# Supplementary Note: Edits to an Antibody Fv Against a PemK/MazF Family Toxin

The target is a type II toxin-antitoxin system PemK/MazF family toxin from Bacillales.

Target sequence: MTYKQGDIILIPFPFSDLTGNKKRPALILNKPNVNKQSLLICMMISSVHRHTSSDIPILEWNEAGLLKPSVVRVNKIFTIDGSMVLKRLGCLNQNDFKPILSKFFSLFE

Starting antibody Fv, heavy chain (H:) and light chain (L:): VH: QVQLLQSGAELVRPGSSVKISCKASGYTFTDYYIHWVKQRPGQGLEWIGQIAPEDGVAHYNGNFRDKATLTADKSSSTAYMHLSSLTSEDSAVYFCARAEDYDLYFIYWGQGTLVTVSA VL: DIQMTQSPASLSVSVGETVTITCRASENIGRGLIWYQQKQGKSPQLLVYATDKLADGVPSRFSGSGSGTQYSLKINSLQSEDFGSYYCQHDYTRPPTFGAGTKLEIK

Folding the sequences together gives this model.
């Protein structure tokens, strides 16, 4: 399986629960190498009604493959092995991705 | 108790259009997504698209983007599929089906609607 | 789109036999393999989801297996009610796509 920066994936949550009881969308931030087994650096995606001030809305959430208005939770950063990905839902366009990446870098300024 | 009841068979001419209904009962219509699937005789199954009844947002198989339009009416708990510019390739049984979240597999199906396009 | 290649196209077998239907995906679909049974004139009925999980009410003589791009449905000790058509489908990404089907006929 090959993943790209900006892809939106479905993952088990919590990560130890591989029974599939709970599943959450996540945004891939890094450019995984071509070997397809790279660790993915991700941010959690959540529905709009549960969000903090650090959350960035996804304006074109439908085009990106999400089913509901959603935000990227910039403070919920984690890594996951590509083998844990349940589905590939879509990808963000650049207009939605750039503000998220900018917000992430601002955390270190 | 979950039931998807589709409209009856249609016999139509090439170049015309048809609108198929799928009435849901036994659950909260806006909590689930309605999908549509085409089955031609001997040709298997093909996913057409899905619609969220809550807000009317739809996703389409690229093969059907210029063929099918999906809508939903919350007040009557009914989903619709409009097929345009009909040809003999559109002759098929069309199913509605229900799924939750990002699931693309289906437990509950309508009974199917036969559309026959005949010159 | 992911192509699903299902084989065989048809089988003619006796009650009590064991059958295996195979499905190959054009790319890795992980655990996203689904199986349906369809009786003539009826809607498809879910048999297996997530490669190997039986849907509610499905007899234990049905089992699914596979990984990556190769998947199978096995029916042990075939019963007369098992005749009909069987379809695989992937559930990995949009659009979900289906195999061409296997018609299971009872001798």
């Amino acid at each position: 399986m090959t993943y790209k920066q900006g892809d939106i994936i479905l993952i088990p949550f919590p990560f130890s629960d591989l029974t599939g009881n709970k599943k959450r969308p996540a945004l891939i931030l890094n450019k995984p190498n071509v070997n397809k087994q790279s660790l993915l650096i991700c941010m959690m995606i959540s529905s709009v009604h549960r969000h903090t001030s650090s959350d960035i809305p996804i304006l074109e959430w439908n085009e990106a493959g999400l089913l509901k208005p959603s935000v990227v939770r910039v403070n919920k950063i984690f890594t996951i092995d590509g083998s844990m990905v349940l589905k590939r839902l879509g990808c963000l366009n650049q207009n939605d991705f750039k503000p998220i990446l900018s917000k992430f870098f601002s955390l270190f300024e | 108790q979950v039931q998807l009841l589709q409209s009856g068979a249609e016999l139509v001419r090439p170049g015309s259009s048809v609108k198929i209904s799928c009435k849901a009962s036994g659950y909260t219509f806006t909590d689930y997504y309605i999908h549509w699937v085409k089955q031609r005789p001997g040709q298997g199954l093909e996913w057409i698209g899905q619609i969220a009844p809550e807000d009317g947002v739809a996703h389409y198989n690229g093969n059907f983007r210029d063929k099918a339009t999906l809508t939903a009416d919350k007040s009557s708990s009914t989903a619709y599929m409009h097929l345009s510019s009909l040809t003999s390739e559109d002759s098929a049984v069309y199913f509605c089906a229900r799924a939750e979240d990002y699931d693309l597999y289906f437990i509950y199906w309508g009974q199917g609607t036969l559309v026959t396009v005949s010159a | 789109d992911i192509q699903m290649t299902q084989s065989p196209a048809s089988l003619s077998v006796s009650v009590g036999e064991t059958v295996t239907i195979t499905c190959r995906a054009s790319e890795n679909i992980g655990r996203g393999l689904i199986w349906y049974q369809q009786k003539q004139g009826k809607s498809p009925q879910l048999l297996v989801y997530a490669t190997d999980k039986l849907a509610d009410g499905v007899p234990s003589r049905f089992s699914g297996s596979g990984s990556g791009t190769q998947y199978s449905l096995k029916i042990n000790s075939l019963q007369s009610e098992d005749f009909g058509s069987y379809y695989c489908q992937h559930d990995y990404t949009r659009p979900p796509t289906f195999g061409a089907g296997t018609k299971l006929e009872i001798k």

Structures and outcomes alike are computed, not measured: the effects described here are what a structural model considers likely, and none has been verified by experiment. Residues are numbered sequentially along each chain, and those without a prefix belong to the target.

## H:A58T with L:R31I

The first mutant carries two edits. H:Ala58, in CDR-H2, makes only slight contact with the target's Asn62. L:Arg31, in CDR-L1, has no steady contact with the target. The edits put a small polar side chain at the first position and a hydrophobic one at the second.

Predicted binding is stronger, and the double mutant becomes the current lead. H:Thr58 now forms a hydrogen bond to Asn62 through its own backbone, while L:Ile31 still has no steady partner. Nearby, L:Thr93 gains packing against Arg88. The contacts favor the heavy-chain edit as the source of the gain, but the two are not separated here.

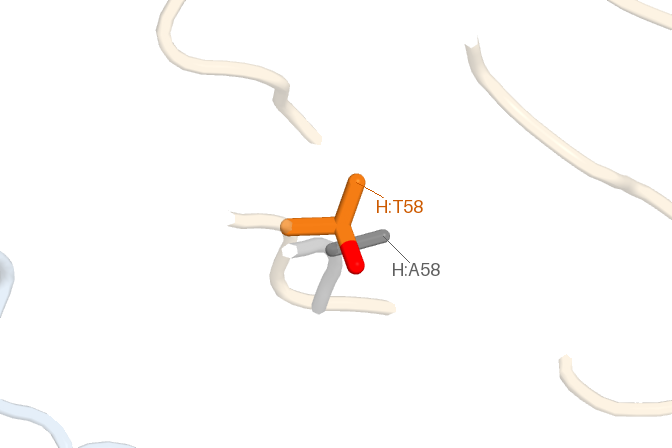
Close-up of H:A58T, with the old side chain in gray and the new one in orange; no target residue, which would be blue, is close enough to be drawn. Throughout, dashed lines are the polar contacts of just the one model drawn; the text follows the consensus of the predictions, so the two can differ.

## L:T93E

L:Thr93 sits in CDR-L3. In the current lead its side chain hydrogen-bonds to the backbone of Arg88 and packs against that residue. The edit replaces it with a longer, acidic side chain.

The mutant comes out ahead in the prediction and is the new lead. L:Glu93 keeps the packing on Arg88 and adds a salt bridge to it, although H:His59 loses a hydrogen bond to the backbone of Leu66. The likely benefit is a longer polar side chain that engages Arg88 directly. Opposite charges suit each other here, but this mutant alone does not show that the charge is essential.

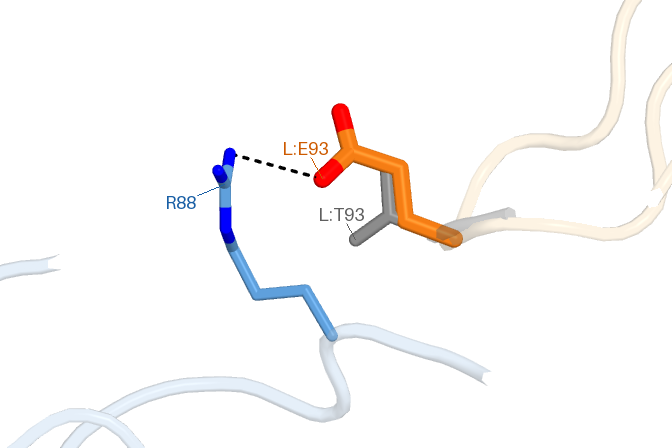
Close-up of L:T93E beside the target's Arg88.

## L:G30F

L:Gly30, in CDR-L1, lies at the edge of the interface and touches Met1 only lightly. Phenylalanine brings a large aromatic ring to a position that had no side chain.

The edit is predicted to destabilize the complex, so the current lead stays as it was. L:Phe30 reaches more of the target, brushing Met1, Gly82, Ser83 and Val85, yet it settles firmly against none of them. A plausible reading is that the added bulk costs more than these loose contacts return.

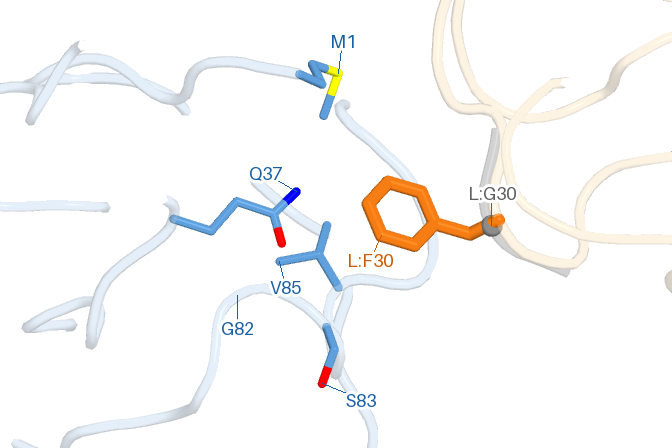
Close-up of L:G30F, with Met1, Gln37, Gly82, Ser83 and Val85 of the target.

## H:Y102L

H:Tyr102, in CDR-H3, packs against Leu10, Leu66, Leu67, Lys87 and Leu89, and its side chain hydrogen-bonds to the backbone of Leu67. Leucine is also hydrophobic, but has neither the aromatic ring nor the hydroxyl.

Predicted affinity falls sharply, and the edit is not carried forward. H:Leu102 still packs on Leu10, Leu67 and Leu89, but the packing on Leu66 and Lys87 is gone, as is the hydrogen bond. Greasy character alone seems not to be enough at this spot, which probably needs a side chain that is both broad and able to hydrogen-bond.

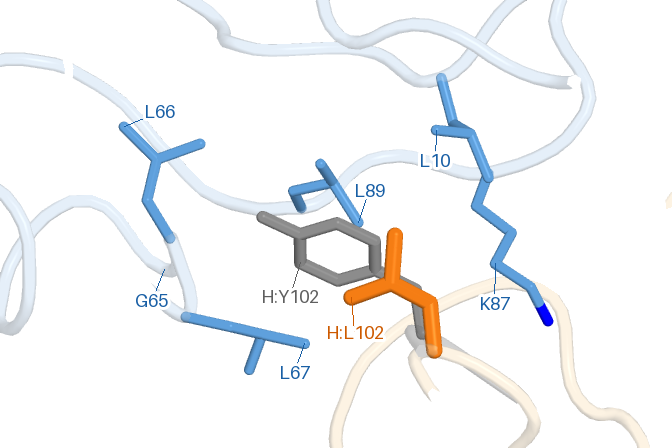
Close-up of H:Y102L, with Leu10, Gly65, Leu66, Leu67, Lys87 and Leu89 of the target.

## L:R94N

L:Arg94, in CDR-L3, uses its long side chain to hydrogen-bond to the backbone of Gly65. Asparagine is polar too, but much shorter and uncharged.

This mutant falls far behind in the prediction, and L:Arg94 is retained. L:Asn94 no longer contacts Gly65 and only grazes Arg88. The heavy chain shifts its contacts as well: H:His59 gives up its hydrogen bond to Asn62 and packs on Leu67, while H:Tyr102 trades packing on Lys87 for a backbone hydrogen bond to it. The simplest inference is that asparagine is too short to replace the lost bond.

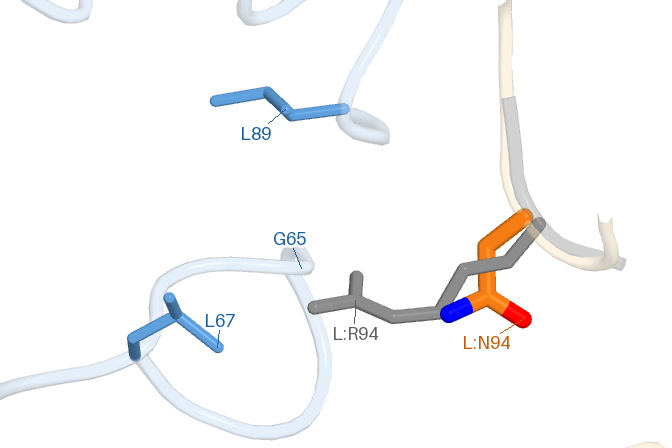
Close-up of L:R94N, with Gly65, Leu67 and Leu89 of the target.

## H:Y102R

This edit returns to H:Tyr102, whose ring lies among the target's leucines and against Lys87, and whose side chain hydrogen-bonds to the backbone of Leu67. Arginine is long and can hydrogen-bond, but it carries a positive charge in place of the aromatic ring.

The complex is predicted to be strongly destabilized, and the lead does not change. The model no longer places the two partners together with any confidence, so there are no new contacts to interpret. A charged group is probably a poor match for a largely hydrophobic patch that also has a lysine beside it.

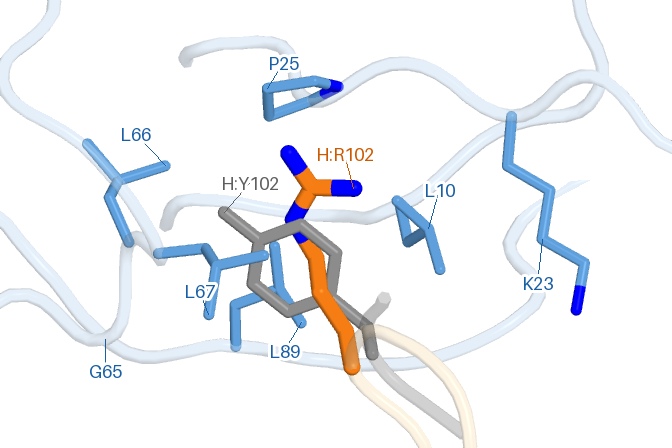
Close-up of H:Y102R, with Leu10, Lys23, Pro25, Gly65, Leu66, Leu67 and Leu89 of the target.

## H:H59Y with H:D101E and H:D103N

Three heavy-chain edits come together. H:His59, in CDR-H2, hydrogen-bonds to both the side chain and the backbone of Asn62. In CDR-H3, H:Asp101 lightly touches Leu67, and H:Asp103 lies loosely near Lys23 and Lys87. The edits introduce a larger aromatic residue, a longer acid and a neutral amide, respectively.

Predicted binding is weaker, and all three edits are dropped. H:Tyr59 bonds to the backbone of Asn62 and Leu66 and packs on Asn62 and Gly65, but loses the bond to the Asn62 side chain. H:Glu101 and H:Asn103 touch the same residues as before, just as lightly. Removing a negative charge near two lysines may contribute, but the contacts do not settle which edit is responsible.

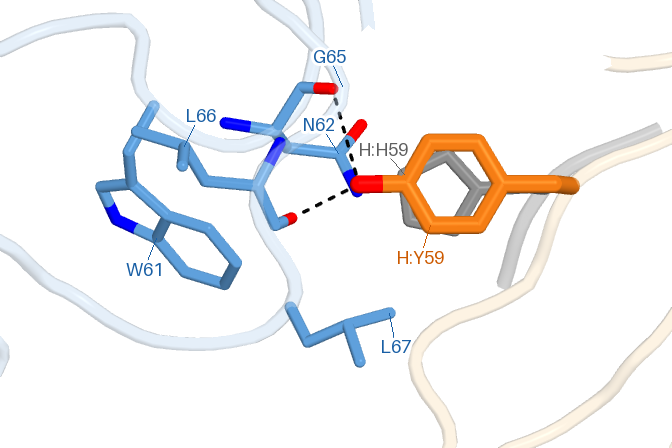
Close-up of H:H59Y, with Trp61, Asn62, Gly65, Leu66 and Leu67 of the target.

## H:T58E with H:D103E

H:Thr58, in the current lead, makes only slight contact with Asn62. H:Asp103 hovers near Lys23 and Lys87. Both positions become glutamate, which adds a charge at the first and lengthens the existing acid at the second.

The pair comes out behind in the prediction, leaving the lead in place. H:Glu58 gains nothing beyond the same light touch on Asn62, and H:Glu103 stays near Lys87 but moves away from Lys23. A longer acid is evidently not a better partner for these lysines in the model, though the loss cannot be assigned to either edit.

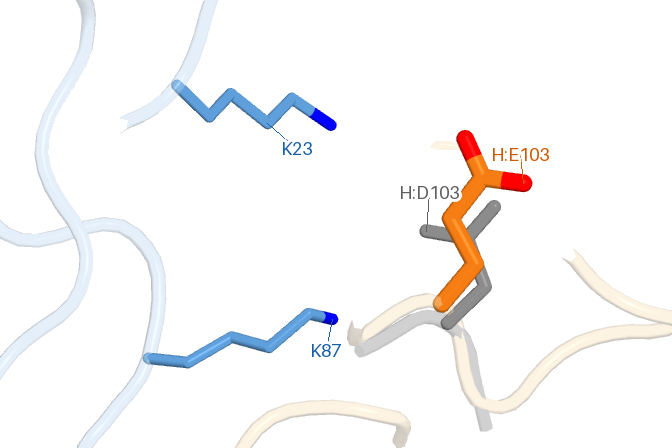
Close-up of H:D103E, with Lys23 and Lys87 of the target.

## L:Y92F

L:Tyr92, in CDR-L3, packs on Met1, Leu86, Lys87 and Arg88. Its side chain hydrogen-bonds to Tyr3, and its backbone pairs with that of Arg88. Phenylalanine keeps the ring but removes the hydroxyl.

The edit is predicted to stabilize the complex and enters the current lead. L:Phe92 gives up the bond to Tyr3 but packs on that residue instead, and also on Val85, Leu86, Lys87 and Arg88; the backbone pairing survives. L:Ile31 now packs on Leu86. A more hydrophobic ring probably suits this surface better, enough to outweigh the missing hydrogen bond.

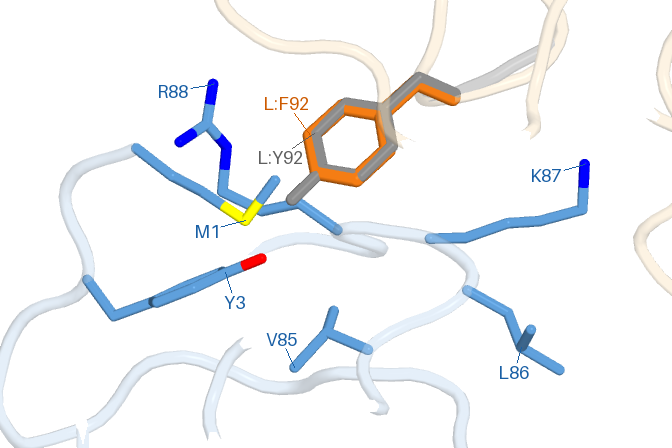
Close-up of L:Y92F, with Met1, Tyr3, Val85, Leu86, Lys87 and Arg88 of the target.

## H:V57I with L:E93N

H:Val57, in CDR-H2, packs on Trp61. L:Glu93 packs on Arg88 and forms a salt bridge with it. One edit slightly enlarges a hydrophobic side chain; the other swaps the acid for a shorter, neutral amide.

Predicted affinity drops, and neither edit is kept. H:Ile57 packs on Trp61 much as valine did, whereas L:Asn93 loses the salt bridge and only skims Arg88. The weakened hold on Arg88 is the more visible change, but the edits are not tested apart.

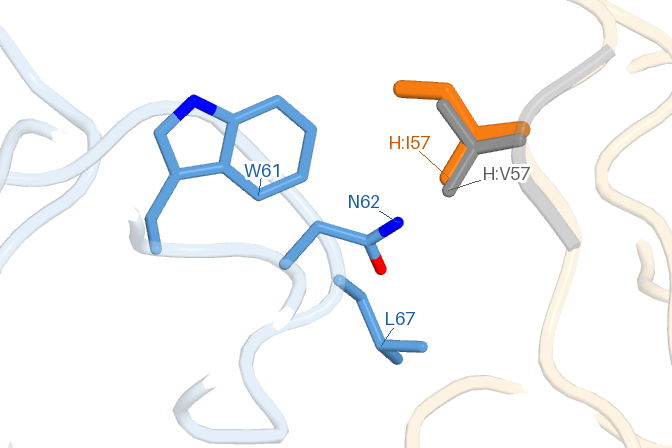
Close-up of H:V57I, with Trp61, Asn62 and Leu67 of the target.

## H:Y33V

H:Tyr33, in CDR-H1, packs on Leu67. Valine is also hydrophobic, but far smaller and without a ring.

The prediction barely moves, and the lead remains unchanged. H:Val33 only brushes Leu67, but contacts appear elsewhere: H:His59 packs on Gly65, H:Asp103 forms a salt bridge with Lys23, and L:Arg94 hydrogen-bonds to the backbone of Leu89. These may offset the lost packing, which would make the large ring dispensable here.

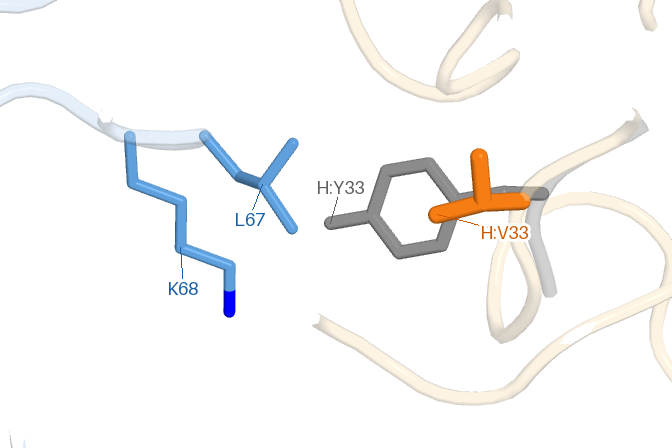
Close-up of H:Y33V, with Leu67 and Lys68 of the target.

## H:Y102R, with L:Phe92 in the lead

Arginine is tried once more at H:102, now in a lead that carries L:Phe92. H:Tyr102 has the same role as before, packing on Leu10, Leu66, Leu67, Lys87 and Leu89 and hydrogen-bonding to the backbone of Leu67.

The mutant is predicted to bind less well than the lead, and tyrosine stays. This time the complex can be modelled: H:Arg102 packs on most of the same residues, but loses Leu66 and the hydrogen bond. H:His59 also loses its bond to Asn62, and L:Ile31 its packing on Leu86. Placing a positive charge against Lys87 is a likely part of the cost.

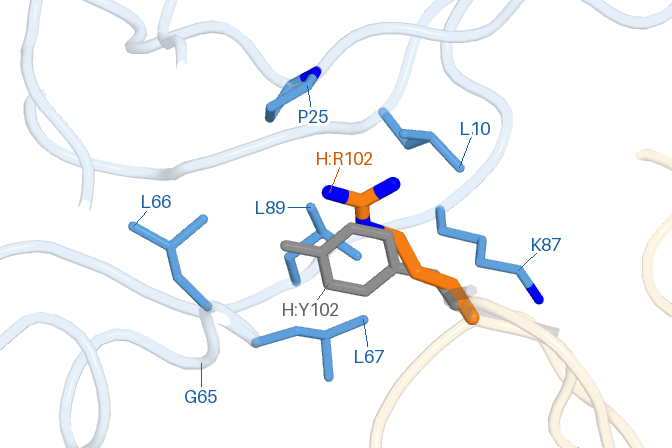
Close-up of H:Y102R in the lead carrying L:Phe92, with Leu10, Pro25, Gly65, Leu66, Leu67, Lys87 and Leu89 of the target.

## H:Y33F with H:D101Y and H:Y102I

H:Tyr33 packs on Leu67, H:Asp101 touches it lightly, and H:Tyr102 fills its usual place among the leucines. The edits remove a hydroxyl, exchange an acid for an aromatic residue, and put a branched aliphatic side chain in place of the central tyrosine.

Predicted binding is much weaker, and the lead carries on without these edits. H:Phe33 still packs on Leu67, and H:Tyr101 lightly touches Leu10, Pro25 and Leu67. H:Ile102 packs only on Leu67 and Leu89, without the hydrogen bond. The light chain also loses a salt bridge between L:Glu27 and Arg88. H:Y102I is the likeliest culprit, since leucine at that position also fares badly, but the combination does not prove it.

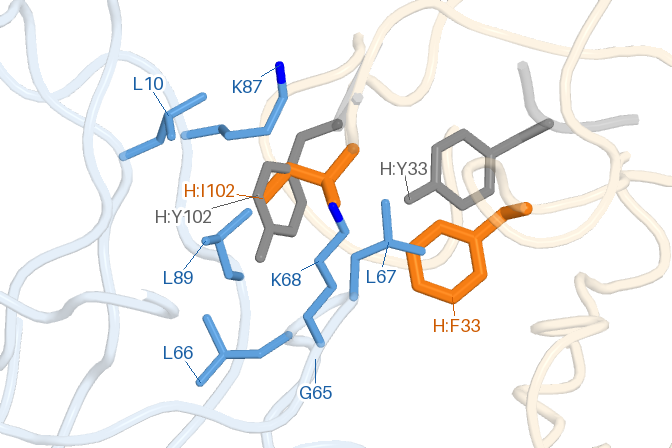
Close-up of H:Y102I and H:Y33F, with Leu10, Gly65, Leu66, Leu67, Lys68, Lys87 and Leu89 of the target.

## H:Y33V with H:D55T and H:V57A

H:Tyr33 packs on Leu67 and H:Val57 on Trp61, while H:Asp55, also in CDR-H2, has no steady contact. The edits shrink the two hydrophobic side chains and replace the acid with a small neutral one.

The triple mutant is predicted to bind more strongly and becomes the current lead. H:Thr55 hydrogen-bonds to the backbone of Leu67 and packs on Lys68. H:Ala57 packs on both Trp61 and Leu67, and H:Val33 touches Leu67 only lightly. H:Glu54 and H:Asp103 form salt bridges with Lys68 and Lys23. Because H:Y33V alone changes little, the gain probably depends on the CDR-H2 edits, whose shares remain unresolved.

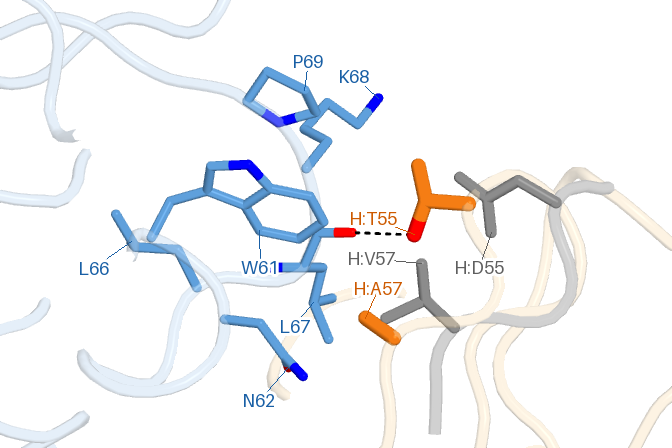
Close-up of H:V57A and H:D55T, with Trp61, Asn62, Leu66, Leu67, Lys68 and Pro69 of the target.

## H:D101Y

H:Asp101, in CDR-H3, lightly touches Leu67. Tyrosine replaces its charge with a broad aromatic side chain.

The mutant is predicted to be about level with the lead, which is kept. H:Tyr101 packs on Leu67 and Lys68, but L:Asp91 loses its backbone hydrogen bond to Lys87 and L:Phe92 its packing on Val85. Local gains and distant losses may roughly cancel.

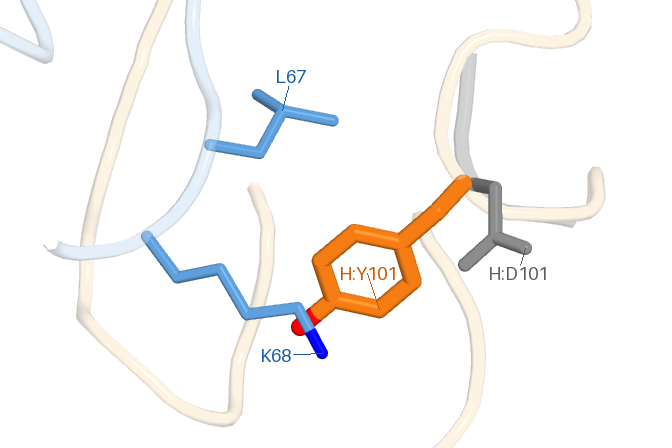
Close-up of H:D101Y, with Leu67 and Lys68 of the target.

## H:L104W with H:I107D

H:Leu104 lightly touches Lys87, and H:Ile107 has no steady contact; both are in CDR-H3. One edit adds a large aromatic residue, the other an acid.

There is no clear predicted difference, and the lead stands. H:Trp104 packs on Lys87 and Leu89, and H:Asp101 gains a salt bridge with Lys68, while L:Asp91 again loses its backbone bond to Lys87. H:Asp107 remains without a partner. The new contacts do not translate into a predicted gain, and the pairing could hide opposing effects.

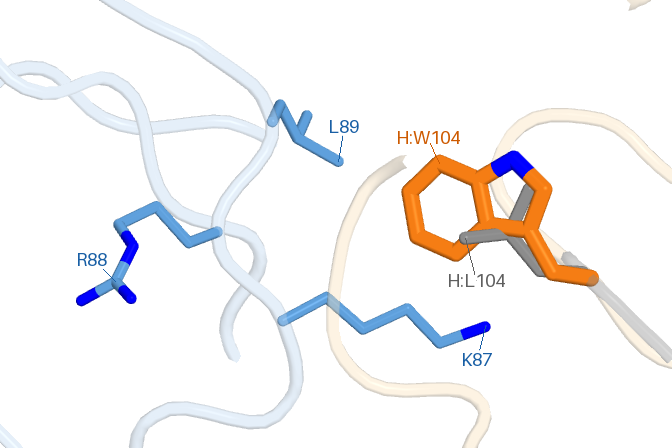
Close-up of H:L104W, with Lys87, Arg88 and Leu89 of the target.

## L:E93Q

L:Glu93 packs on Arg88 and forms a salt bridge with it. Glutamine has nearly the same size and shape, but no charge.

Predicted affinity holds steady, and L:Glu93 stays in the lead. L:Gln93 keeps the packing and exchanges the salt bridge for a hydrogen bond to Arg88. Length and polarity therefore seem to matter more here than negative charge.

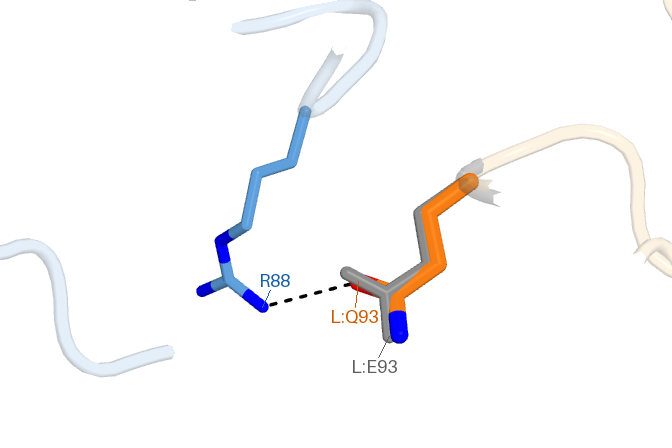
Close-up of L:E93Q beside the target's Arg88.

## The final design

The overall best is the lead set by H:Y33V, H:D55T and H:V57A, which also carries H:A58T, L:R31I, L:T93E and L:Y92F. Its predicted binding is far stronger than that of the starting design.

Final design: VH: QVQLLQSGAELVRPGSSVKISCKASGYTFTDYVIHWVKQRPGQGLEWIGQIAPETGATHYNGNFRDKATLTADKSSSTAYMHLSSLTSEDSAVYFCARAEDYDLYFIYWGQGTLVTVSA VL: DIQMTQSPASLSVSVGETVTITCRASENIGIGLIWYQQKQGKSPQLLVYATDKLADGVPSRFSGSGSGTQYSLKINSLQSEDFGSYYCQHDFERPPTFGAGTKLEIK

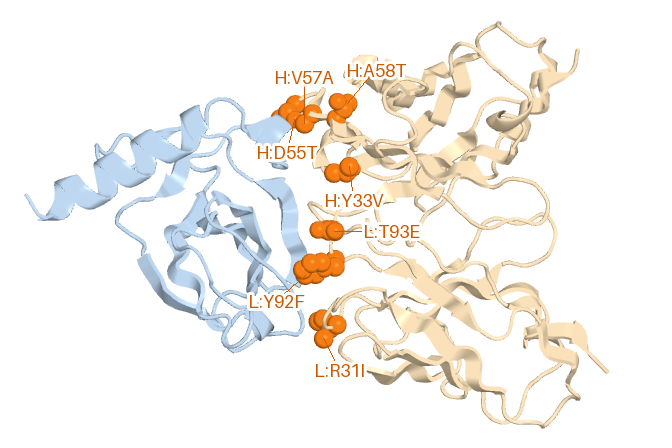
The whole final complex, with the target in pale blue, the binder in pale orange and the side chains that differ from the start as orange spheres.

## What this target wants from a binder

The predictions favor a binder that anchors on the target's leucines, above all Leu67, and grips the surrounding basic and backbone groups from both chains. H:102 matters most clearly: it wants tyrosine, and leucine and arginine both do worse there. L:94 wants arginine, long enough to hydrogen-bond to the backbone of Gly65; asparagine is a poor substitute. L:92 favors the hydrophobic ring of phenylalanine over tyrosine.

At L:93, a long polar side chain that holds Arg88 is preferred. Glutamate improves on threonine, glutamine does about as well, and asparagine looks too short, though it is tested only alongside another edit. In CDR-H2, threonine at H:55 and alanine at H:57 are favored as a pair, without proof that each helps. H:59 and H:103 are best left as histidine and aspartate for now, since their replacements appear only in losing combinations. L:Asp91, which forms a salt bridge with Lys87, is untested.

The predictions advise against bulk at L:30 and positive charge at H:102. H:33 and H:101 look tolerant, so new contacts there need not bring stronger predicted binding.